# A helical minibinder against a YchJ-like NTF2-like domain

The target, a YchJ-like middle NTF2-like domain-containing protein from Gammaproteobacteria: MCFCGNTQTFEQCCKPFITGQTTPINSEQLMRSRFSAYCTQEGQYILDTYASQTRSDHTVEDILVFAKQVSFINLDVIDTDENTEYQYVEFKAYYIEGTQLSALHERSRFIKEGDQWLYLDGELYPTESKKVSRNDPCPCLSGKKFKKCHG

The starting binder, 84 residues long: KETKEEQEERIASMIREFKKAIKKKDKKGKYRAFAEIMRYGAKNKHLFGAVKKVYLKVLQNKRLRKRFSPVLKKYEKFIKKFAF

A model of the two together, with the target as the first chain:
């Protein structure tokens, strides 16, 4: 199973996008590949997939500040909207920080530049964090107890 | 003129004061600290990761979200540009 939640392996699903072997054909593939890049700390891919109008506002270093402070464990794609000018993906990206399970709930907007779908901006929604007990199953669904996995 | 390293230490210090104010339940102190983090972060875009994390922590706490709504709204466009 890929980091992004697809049933294919990472090597078959998102890695070809991250390494540049293939290009996402829609915003959902792009979003899933960006999540996998956060999981694998491929900051250059995240930088390169920002829309050109905002790309210079980022650095690989700044992108990785957040990605290195948490453990991303699961992606839930809630909705997609594939209109002609912009495409949208609403998702929850789940992550662990210490003993807290949190979600980044966002409706991201994507724009096509030439043949590439690129991340433009996103609207953040409120979520609730919750504590994970040491003996609970790990939220990553590995089958391990939290203390033996992400705890 | 601050170096990048000095700016990183300064934002870290501001975040520590914010967390301290939350623990003490210092209503005015935590509002002021959050507002300062957002103002300083918006001026120093390379601090985006730290600013985003603090913004998310406020957004994910029902009580803080209500109390800090004016600050959240003020920086919504900044965060929207630098979201995921």
């Amino acid at each position: 199973m890929c980091f992004c939640g697809n049933t294919q392996t990472f090597e078959q699903c998102c890695k070809p996008f991250i390494t540049g072997q293939t290009t996402p054909i829609n915003s959902e593939q792009l979003m899933r590949s960006r999540f996998s890049a956060y999981c694998t700390q491929e900051g250059q891919y995240i930088l390169d997939t920002y829309a050109s109008q905002t790309r210079s506002d980022h650095t690989v270093e700044d992108i990785l500040v957040f990605a290195k402070q948490v453990s991303f464990i699961n992606l839930d794609v809630i909705d997609t909207d594939e209109n002609t000018e912009y495409q949208y993906v609403e998702f929850k990206a789940y992550y662990i920080e210490g003993t807290q399970l949190s979600a980044l709930h966002e409706r991201s907007r994507f724009i096509k530049e030439g043949d590439q779908w690129l991340y433009l901006d996103g609207e953040l929604y409120p979520t609730e964090s919750k504590k994970v007990s040491r003996n609970d199953p790990c939220p990553c669904l590995s089958g391990k107890k939290f203390k033996k996995c992400h705890g | 003129k601050e170096t990048k390293e000095e700016q990183e230490e300064r934002i870290a210090s501001m975040i520590r004061e914010f967390k301290k104010a939350i623990k003490k339940k210092d209503k005015k102190g935590k509002y002021r600290a959050f507002a300062e983090i957002m103002r300083y972060g918006a001026k120093n875009k390379h601090l985006f990761g730290a600013v985003k994390k603090v913004y998310l922590k406020v957004l994910q706490n029902k009580r803080l979200r209500k109390r800090f709504s004016p600050v959240l709204k003020k920086y919504e466009k900044f965060i929207k540009k630098f979201a995921f």

The site on the target included a helical stretch with the acids Asp57 and Asp62 beside Val65, Phe66 and Gln69, strands bearing Glu97, Leu104, Glu106, Tyr119 and Leu124, and a loop from Pro126 to Ser129. The starting binder laid its third helix across this surface and placed its last residue, Phe84, among the target's Arg34, Tyr38 and Leu104.

All structures and binding outcomes here came from computer prediction, with no measurement behind them. Each trial was built on and compared with the best design so far, called the reference. Replacements always refer to binder residues.

1. With K53H + I79W + A83V, predicted affinity was essentially unchanged, and the starting design remained the reference. Like the lysine before it, the binder's His53 lay against the target's Phe66 and Gln69, but it met Glu97 with a hydrogen bond instead of a salt bridge. Val83 leaned on the target's Glu106 rather than Gly122, and Trp79 found no lasting partner.

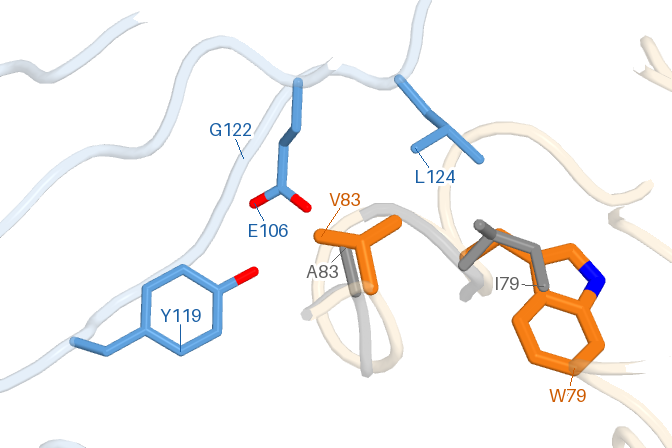
A83V and I79W near the target's Glu106, Tyr119, Gly122 and Leu124, with old side chains gray, new ones orange and target residues blue. Each close-up shows one of several predicted models, with close polar atoms joined by dashes; the text follows the consensus of the predictions, so the two can differ.

2. K52Y + K62A + A83M was predicted to bind worse and was dropped. The binder's Tyr52 added the target's Leu104 to its contact with Phe66, while Ala62 gave up only a faint touch on Glu128. Met83 turned toward the target's Phe66, abandoning alanine's backbone hydrogen bond to Tyr119 and its seat on Gly122 and Leu124. The new hydrophobic contacts may not have repaid that loss.

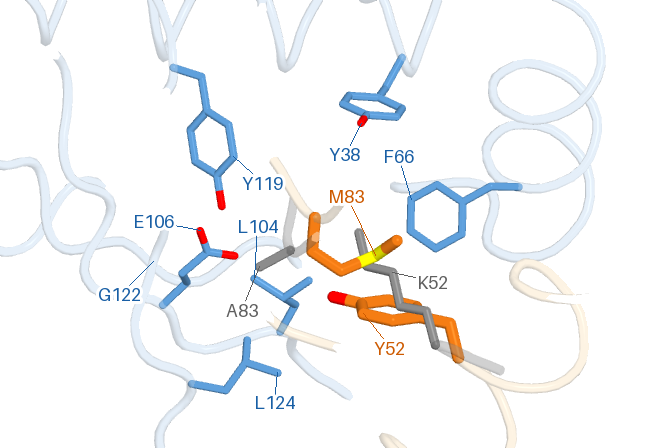
A83M and K52Y with the target's Phe66, Leu104, Tyr119 and Gly122.

3. The calculation favored A50R + K53H + K62R, which became the reference. The binder's Arg50 rested on the target's Val65, which alanine had only grazed, and Arg62 turned lysine's slight contact with Glu128 into a salt bridge. His53 behaved as in trial 1, where no gain appeared, so the reach of the arginines was a plausible, though unisolated, cause.

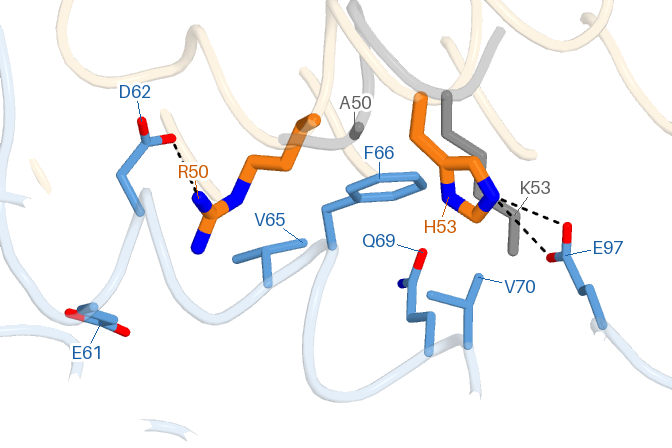
K53H and A50R with the target's Val65, Phe66, Gln69 and Glu97.

4. Predicted affinity fell steeply with G49V + R50K + L59A + F84G, and the set was discarded. The model could not place this binder reliably, so only the old contacts offered clues. The binder's Leu59 had covered the target's Leu124, Tyr125 and Pro126, and Phe84 had filled a pocket lined by Met31, Phe35, Tyr38, Phe91 and Leu104. Trimming both probably removed much buried surface, though the changes beside the target's Asp62 and Val65 could also have mattered.

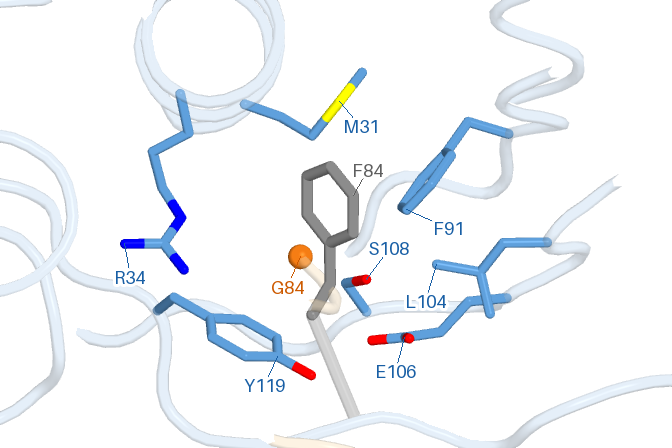
F84G with the target's Met31, Arg34, Phe91 and Leu104.

5. L47R + H53R + I79Y + K80W was strongly disfavored by the calculation and was not kept. Again no dependable binding geometry emerged. In the reference, the binder's His53 had bonded to the target's Gln69 and Glu97, Ile79 had touched Leu124, and Lys80 had paired backbones with Gly122. Larger side chains might have crowded these places, but none could be singled out.

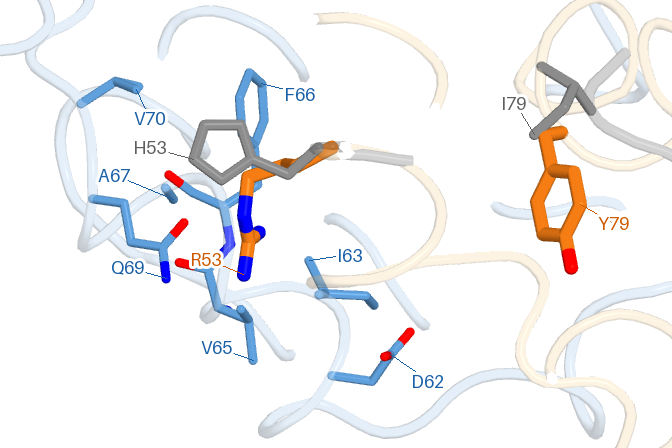
H53R and I79Y, overlaid on the reference's pose, with the target's Val65, Phe66 and Gln69.

6. K1Q + F48L + Q60N + F82L raised predicted affinity and was adopted. The binder's Gln60 had bonded to the target's Tyr95 and the backbone of Ala103. The shorter Asn60 kept Ala103 and engaged both the side chain and backbone of Thr127, suggesting that a compact amide suited this polar junction of strand and loop. Leu48 and Leu82 gave up the phenylalanines' packing on the target's His58, and Gln1 stayed clear of the interface. The salt bridge from the binder's Arg62 disappeared, so it was apparently dispensable.

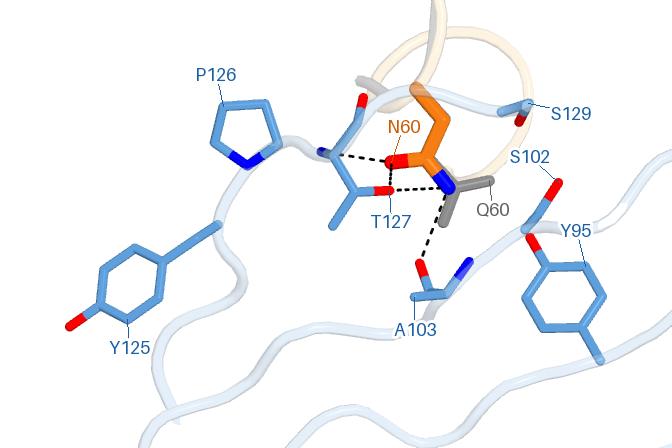
Q60N with the target's Tyr95, Ala103, Thr127 and Ser129.

7. K4R + L82I + A83L lowered predicted affinity, leaving the reference in place. The binder's Arg4 preserved lysine's salt bridge to the target's Glu61, Ile82 reached His58, and Leu83 lay on Glu106 and Leu124 instead of Gly122. Elsewhere, the binder's Lys81 lost its salt bridge to the target's Asp57, and Leu48 its backbone bond to Asp62. These mixed changes gave no clear explanation.

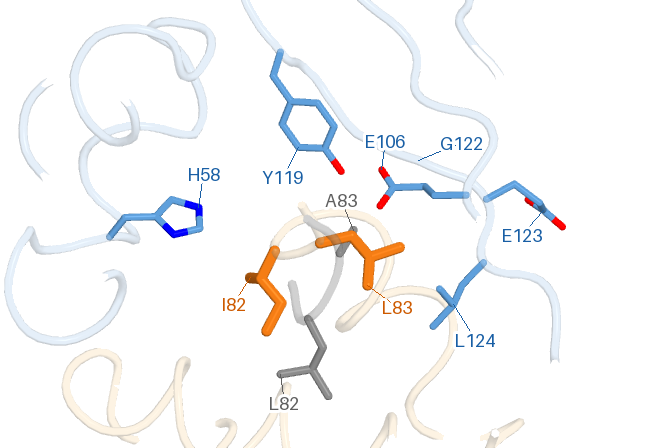
A83L and L82I with the target's His58, Glu106, Gly122 and Leu124.

8. The variant K4E + K52I + H53Y + F84Y was predicted to bind worse and was set aside. Charge reversal at binder position 4 removed the salt bridge to the target's Glu61. Ile52 still touched the target's Phe66, but Tyr53 left that ring for Val70. Tyr84 bonded to the backbone of the target's Met31 and Phe35 while losing Phe72, Leu104 and Glu106, so accommodating its hydroxyl may have disturbed the fit.

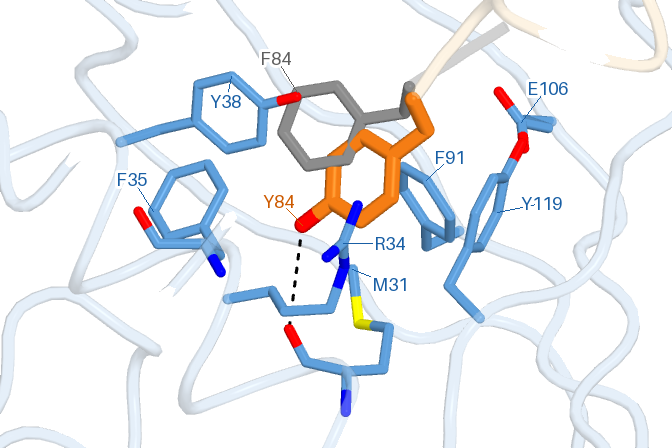
F84Y with the target's Met31, Arg34, Phe35, Tyr38 and Glu106.

9. For L48D + L56F + L59F + F84W, predicted affinity fell sharply, and nothing was retained. The binder's Asp48 put a negative charge beside the target's Asp62, where leucine had made a backbone hydrogen bond. Phe56 and Phe59 kept the leucines' partners. Trp84 touched more of the pocket but lost backbone bonds to the target's Tyr38 and Glu106. Repulsion and overfilling were both plausible causes.

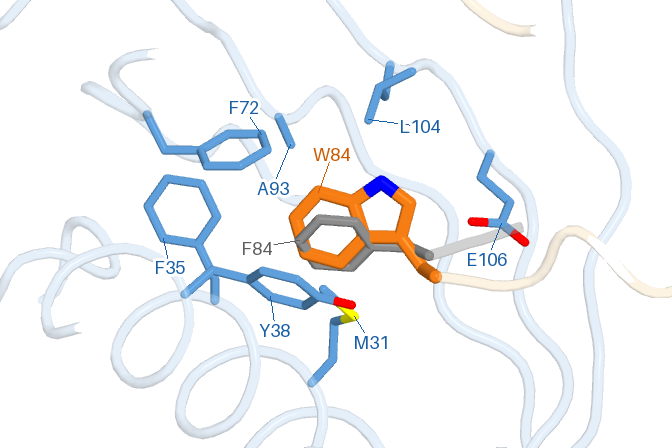
F84W with the target's Phe35, Tyr38, Phe72, Leu104 and Glu106.

10. L47Y + A83T was predicted to bind better and became the reference. The binder's Thr83 kept alanine's place on the target's Gly122, added contact with Glu106 and hydrogen-bonded to Tyr119, as suited a small hydroxyl-bearing residue at the pocket's polar rim. Tyr47, like leucine, only brushed the target's Asp62, although the binder's Arg50 now formed a salt bridge with that acid.

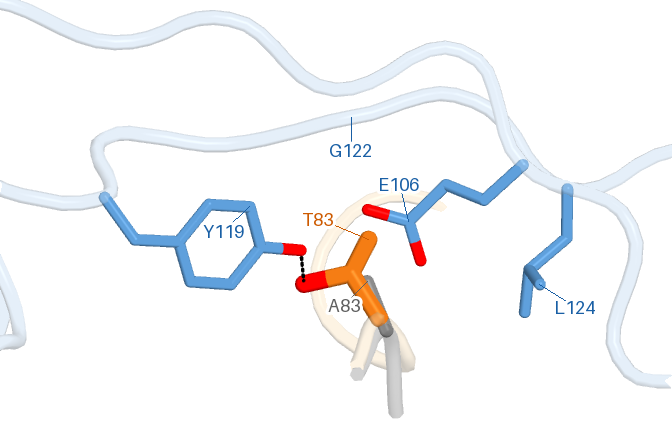
A83T with the target's Glu106, Tyr119 and Gly122.

11. K45R + R50A + N60M + T83I was predicted to bind much worse and was rejected. The binder's Arg45 gained a salt bridge to the target's Asp57, but Ala50 lost its hold on Asp62 and Val65. Met60 could not reproduce asparagine's side-chain bonding around the target's Ala103 and Thr127, and Ile83 lost the bond to Tyr119. Giving up these polar contacts together probably outweighed the new ion pair.

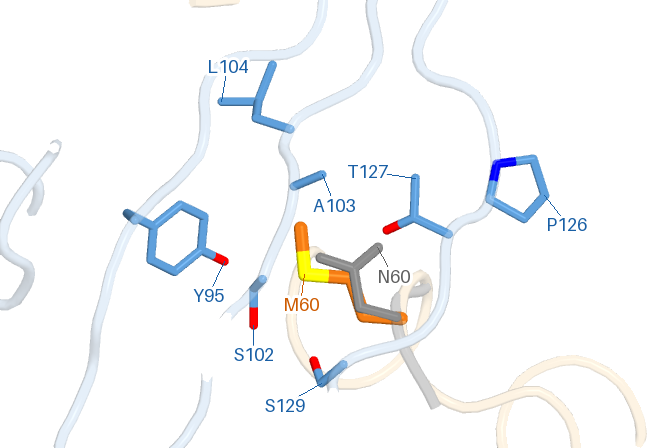
N60M with the target's Tyr95, Ser102, Ala103 and Thr127.

12. The calculation was indifferent to K45L + H46R + K57R + R62H, so the reference stood. Binder positions 45 and 46 stayed on the fringe, and His62 kept arginine's backbone bond to the target's Glu128. Arg57 lost lysine's salt bridge to the target's Glu97, while Lys81 regained one with Asp57, perhaps an even exchange.

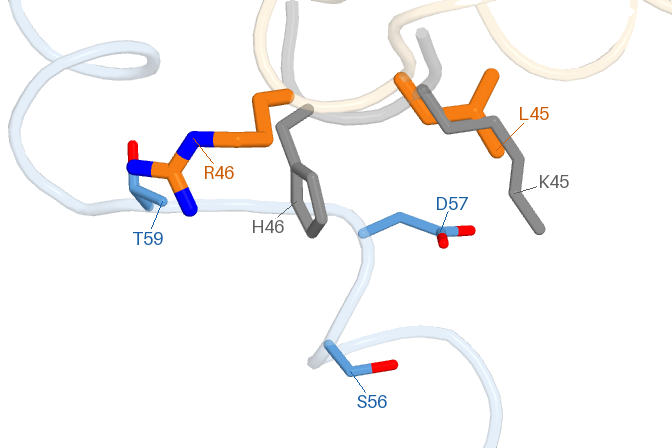
H46R and K45L with the target's Ser56, Asp57 and Thr59.

13. R50M + H53F + T83W + F84T left predicted affinity about level and was not carried forward. The binder's Met50 lost the salt bridge to the target's Asp62, and Phe53 lost the bonds to Gln69 and Glu97. Thr84 vacated much of the aromatic pocket but preserved the backbone bonds to the target's Arg34, Tyr38, Glu106 and Tyr119, and added a side-chain bond to Glu106. Trp83 spread over the target's Tyr50 and the strand from Tyr119 to Gly122, possibly compensating. A ring at binder position 84 was therefore not indispensable in this setting.

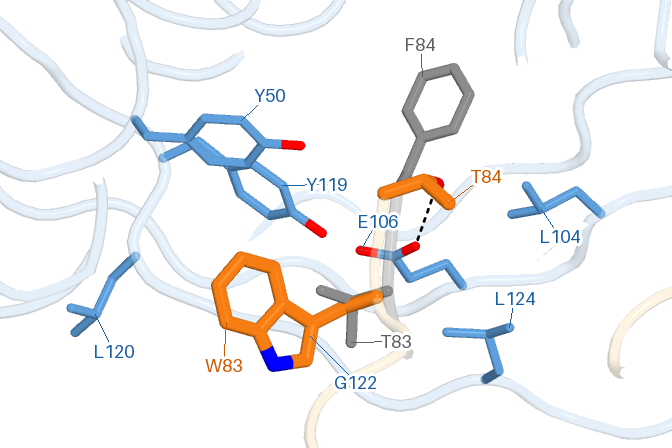
F84T and T83W with the target's Tyr50, Leu104, Glu106 and Tyr119.

14. E8R + K19E + G49Q + N61S made no appreciable difference to predicted affinity, and the reference was kept. The binder's Arg8 relieved a like-charge approach to the target's Glu61, while Glu19 and Ser61 were peripheral. Gln49 bonded to the target's Tyr50 and His58, but the backbone bonds from binder positions 48 to 50 to Asp62 vanished, which may have cancelled the benefit.

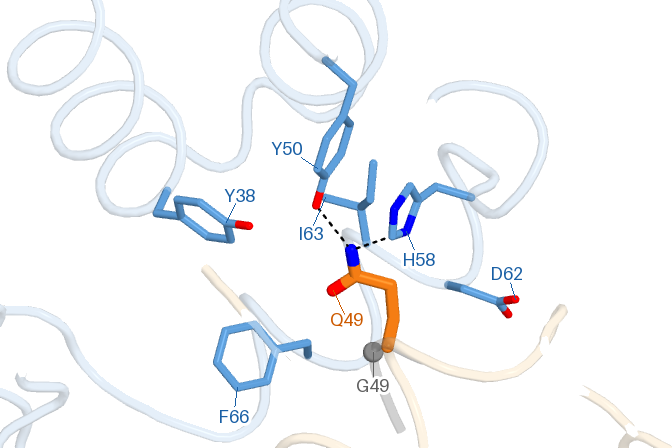
G49Q with the target's Tyr50, His58, Asp62 and Ile63.

15. Predicted affinity rose with Y47L + R65Y + F68L, giving a new reference. The binder's Tyr65 stayed on the target's Pro126 but surrendered arginine's bonds to Thr127 and Glu128. Aromatic rings pack well against proline, and a new backbone bond from the binder's Leu59 to the target's Thr127 suggested a snugger loop. Leu47 and Leu68 made no steady contact, and Arg50 lost its salt bridge, so the contacts explained the gain only partly.

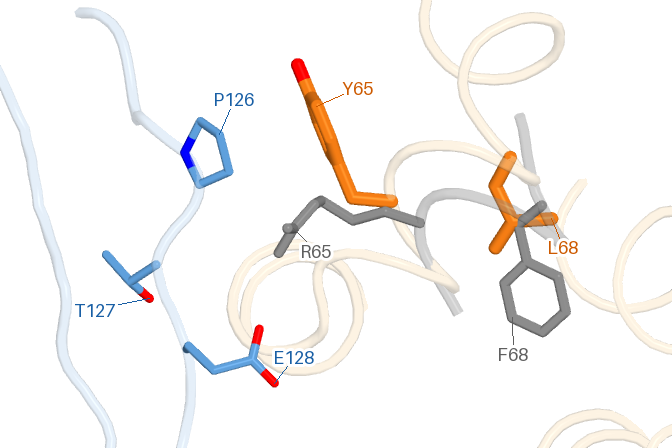
R65Y and F68L with the target's Pro126, Thr127 and Glu128.

16. L48R + Y75N + L82F was disfavored by the calculation and was not adopted. The binder's Arg48 traded leucine's packing on the target's Asp62 for a backbone bond there and a salt bridge to Asp57. Asn75 and Phe82, like their predecessors, made little or no contact. The binder's Phe84, however, lost touch with the target's Phe66 and Leu124, hinting that the tail had shifted unfavorably.

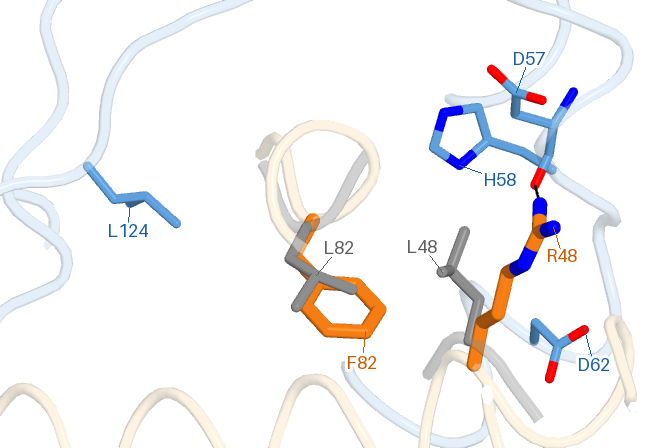
L48R and L82F with the target's Asp57, His58, Asp62 and Leu124.

The best design was that of trial 15, predicted to bind far better than the start and modelled with a confident interface. It carried K1Q + F48L + A50R + K53H + Q60N + K62R + R65Y + F68L + F82L + A83T, position 47 having returned to leucine.

Its sequence: QETKEEQEERIASMIREFKKAIKKKDKKGKYRAFAEIMRYGAKNKHLLGRVKHVYLKVLNNRRLYKRLSPVLKKYEKFIKKLTF

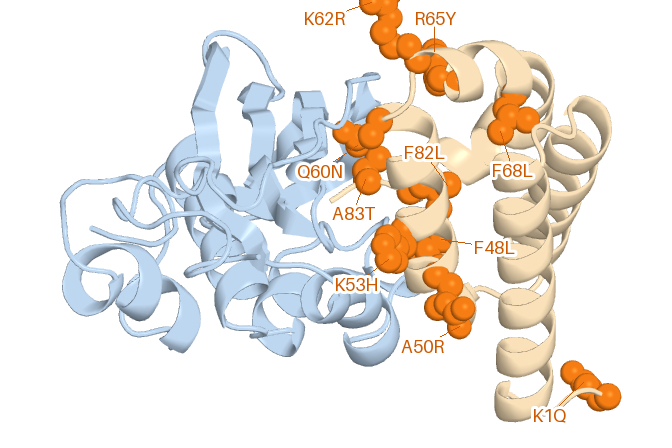
The final complex, with the target pale blue, the binder pale orange and side chains that differ from the start as orange spheres.

Because replacements always came in groups, the preferences of single positions remained inferences. The predictions favored a binder whose last residue bonded through its backbone to the target's Arg34, Glu106 and Tyr119, with Phe84 in the adjoining pocket and Thr83 at the rim. Threonine at 84 was tolerated in a set that included Trp83. Along the third helix, they favored Leu56 and Leu59 over the target's hydrophobic Phe66, Leu104 and Leu124, Arg50 on Val65, and His53 for both packing and hydrogen bonding near Gln69 and Glu97. Toward the target's loop, they favored the short amide of Asn60 beside Ala103 and Thr127, and the ring of Tyr65 on Pro126.

The disfavored sets suggested avoiding glycine or larger rings at binder position 84, alanine or phenylalanine at 59, methionine at 60, and an acid next to the target's Asp62. Added salt bridges at the edge of the site were no dependable route to higher predicted affinity.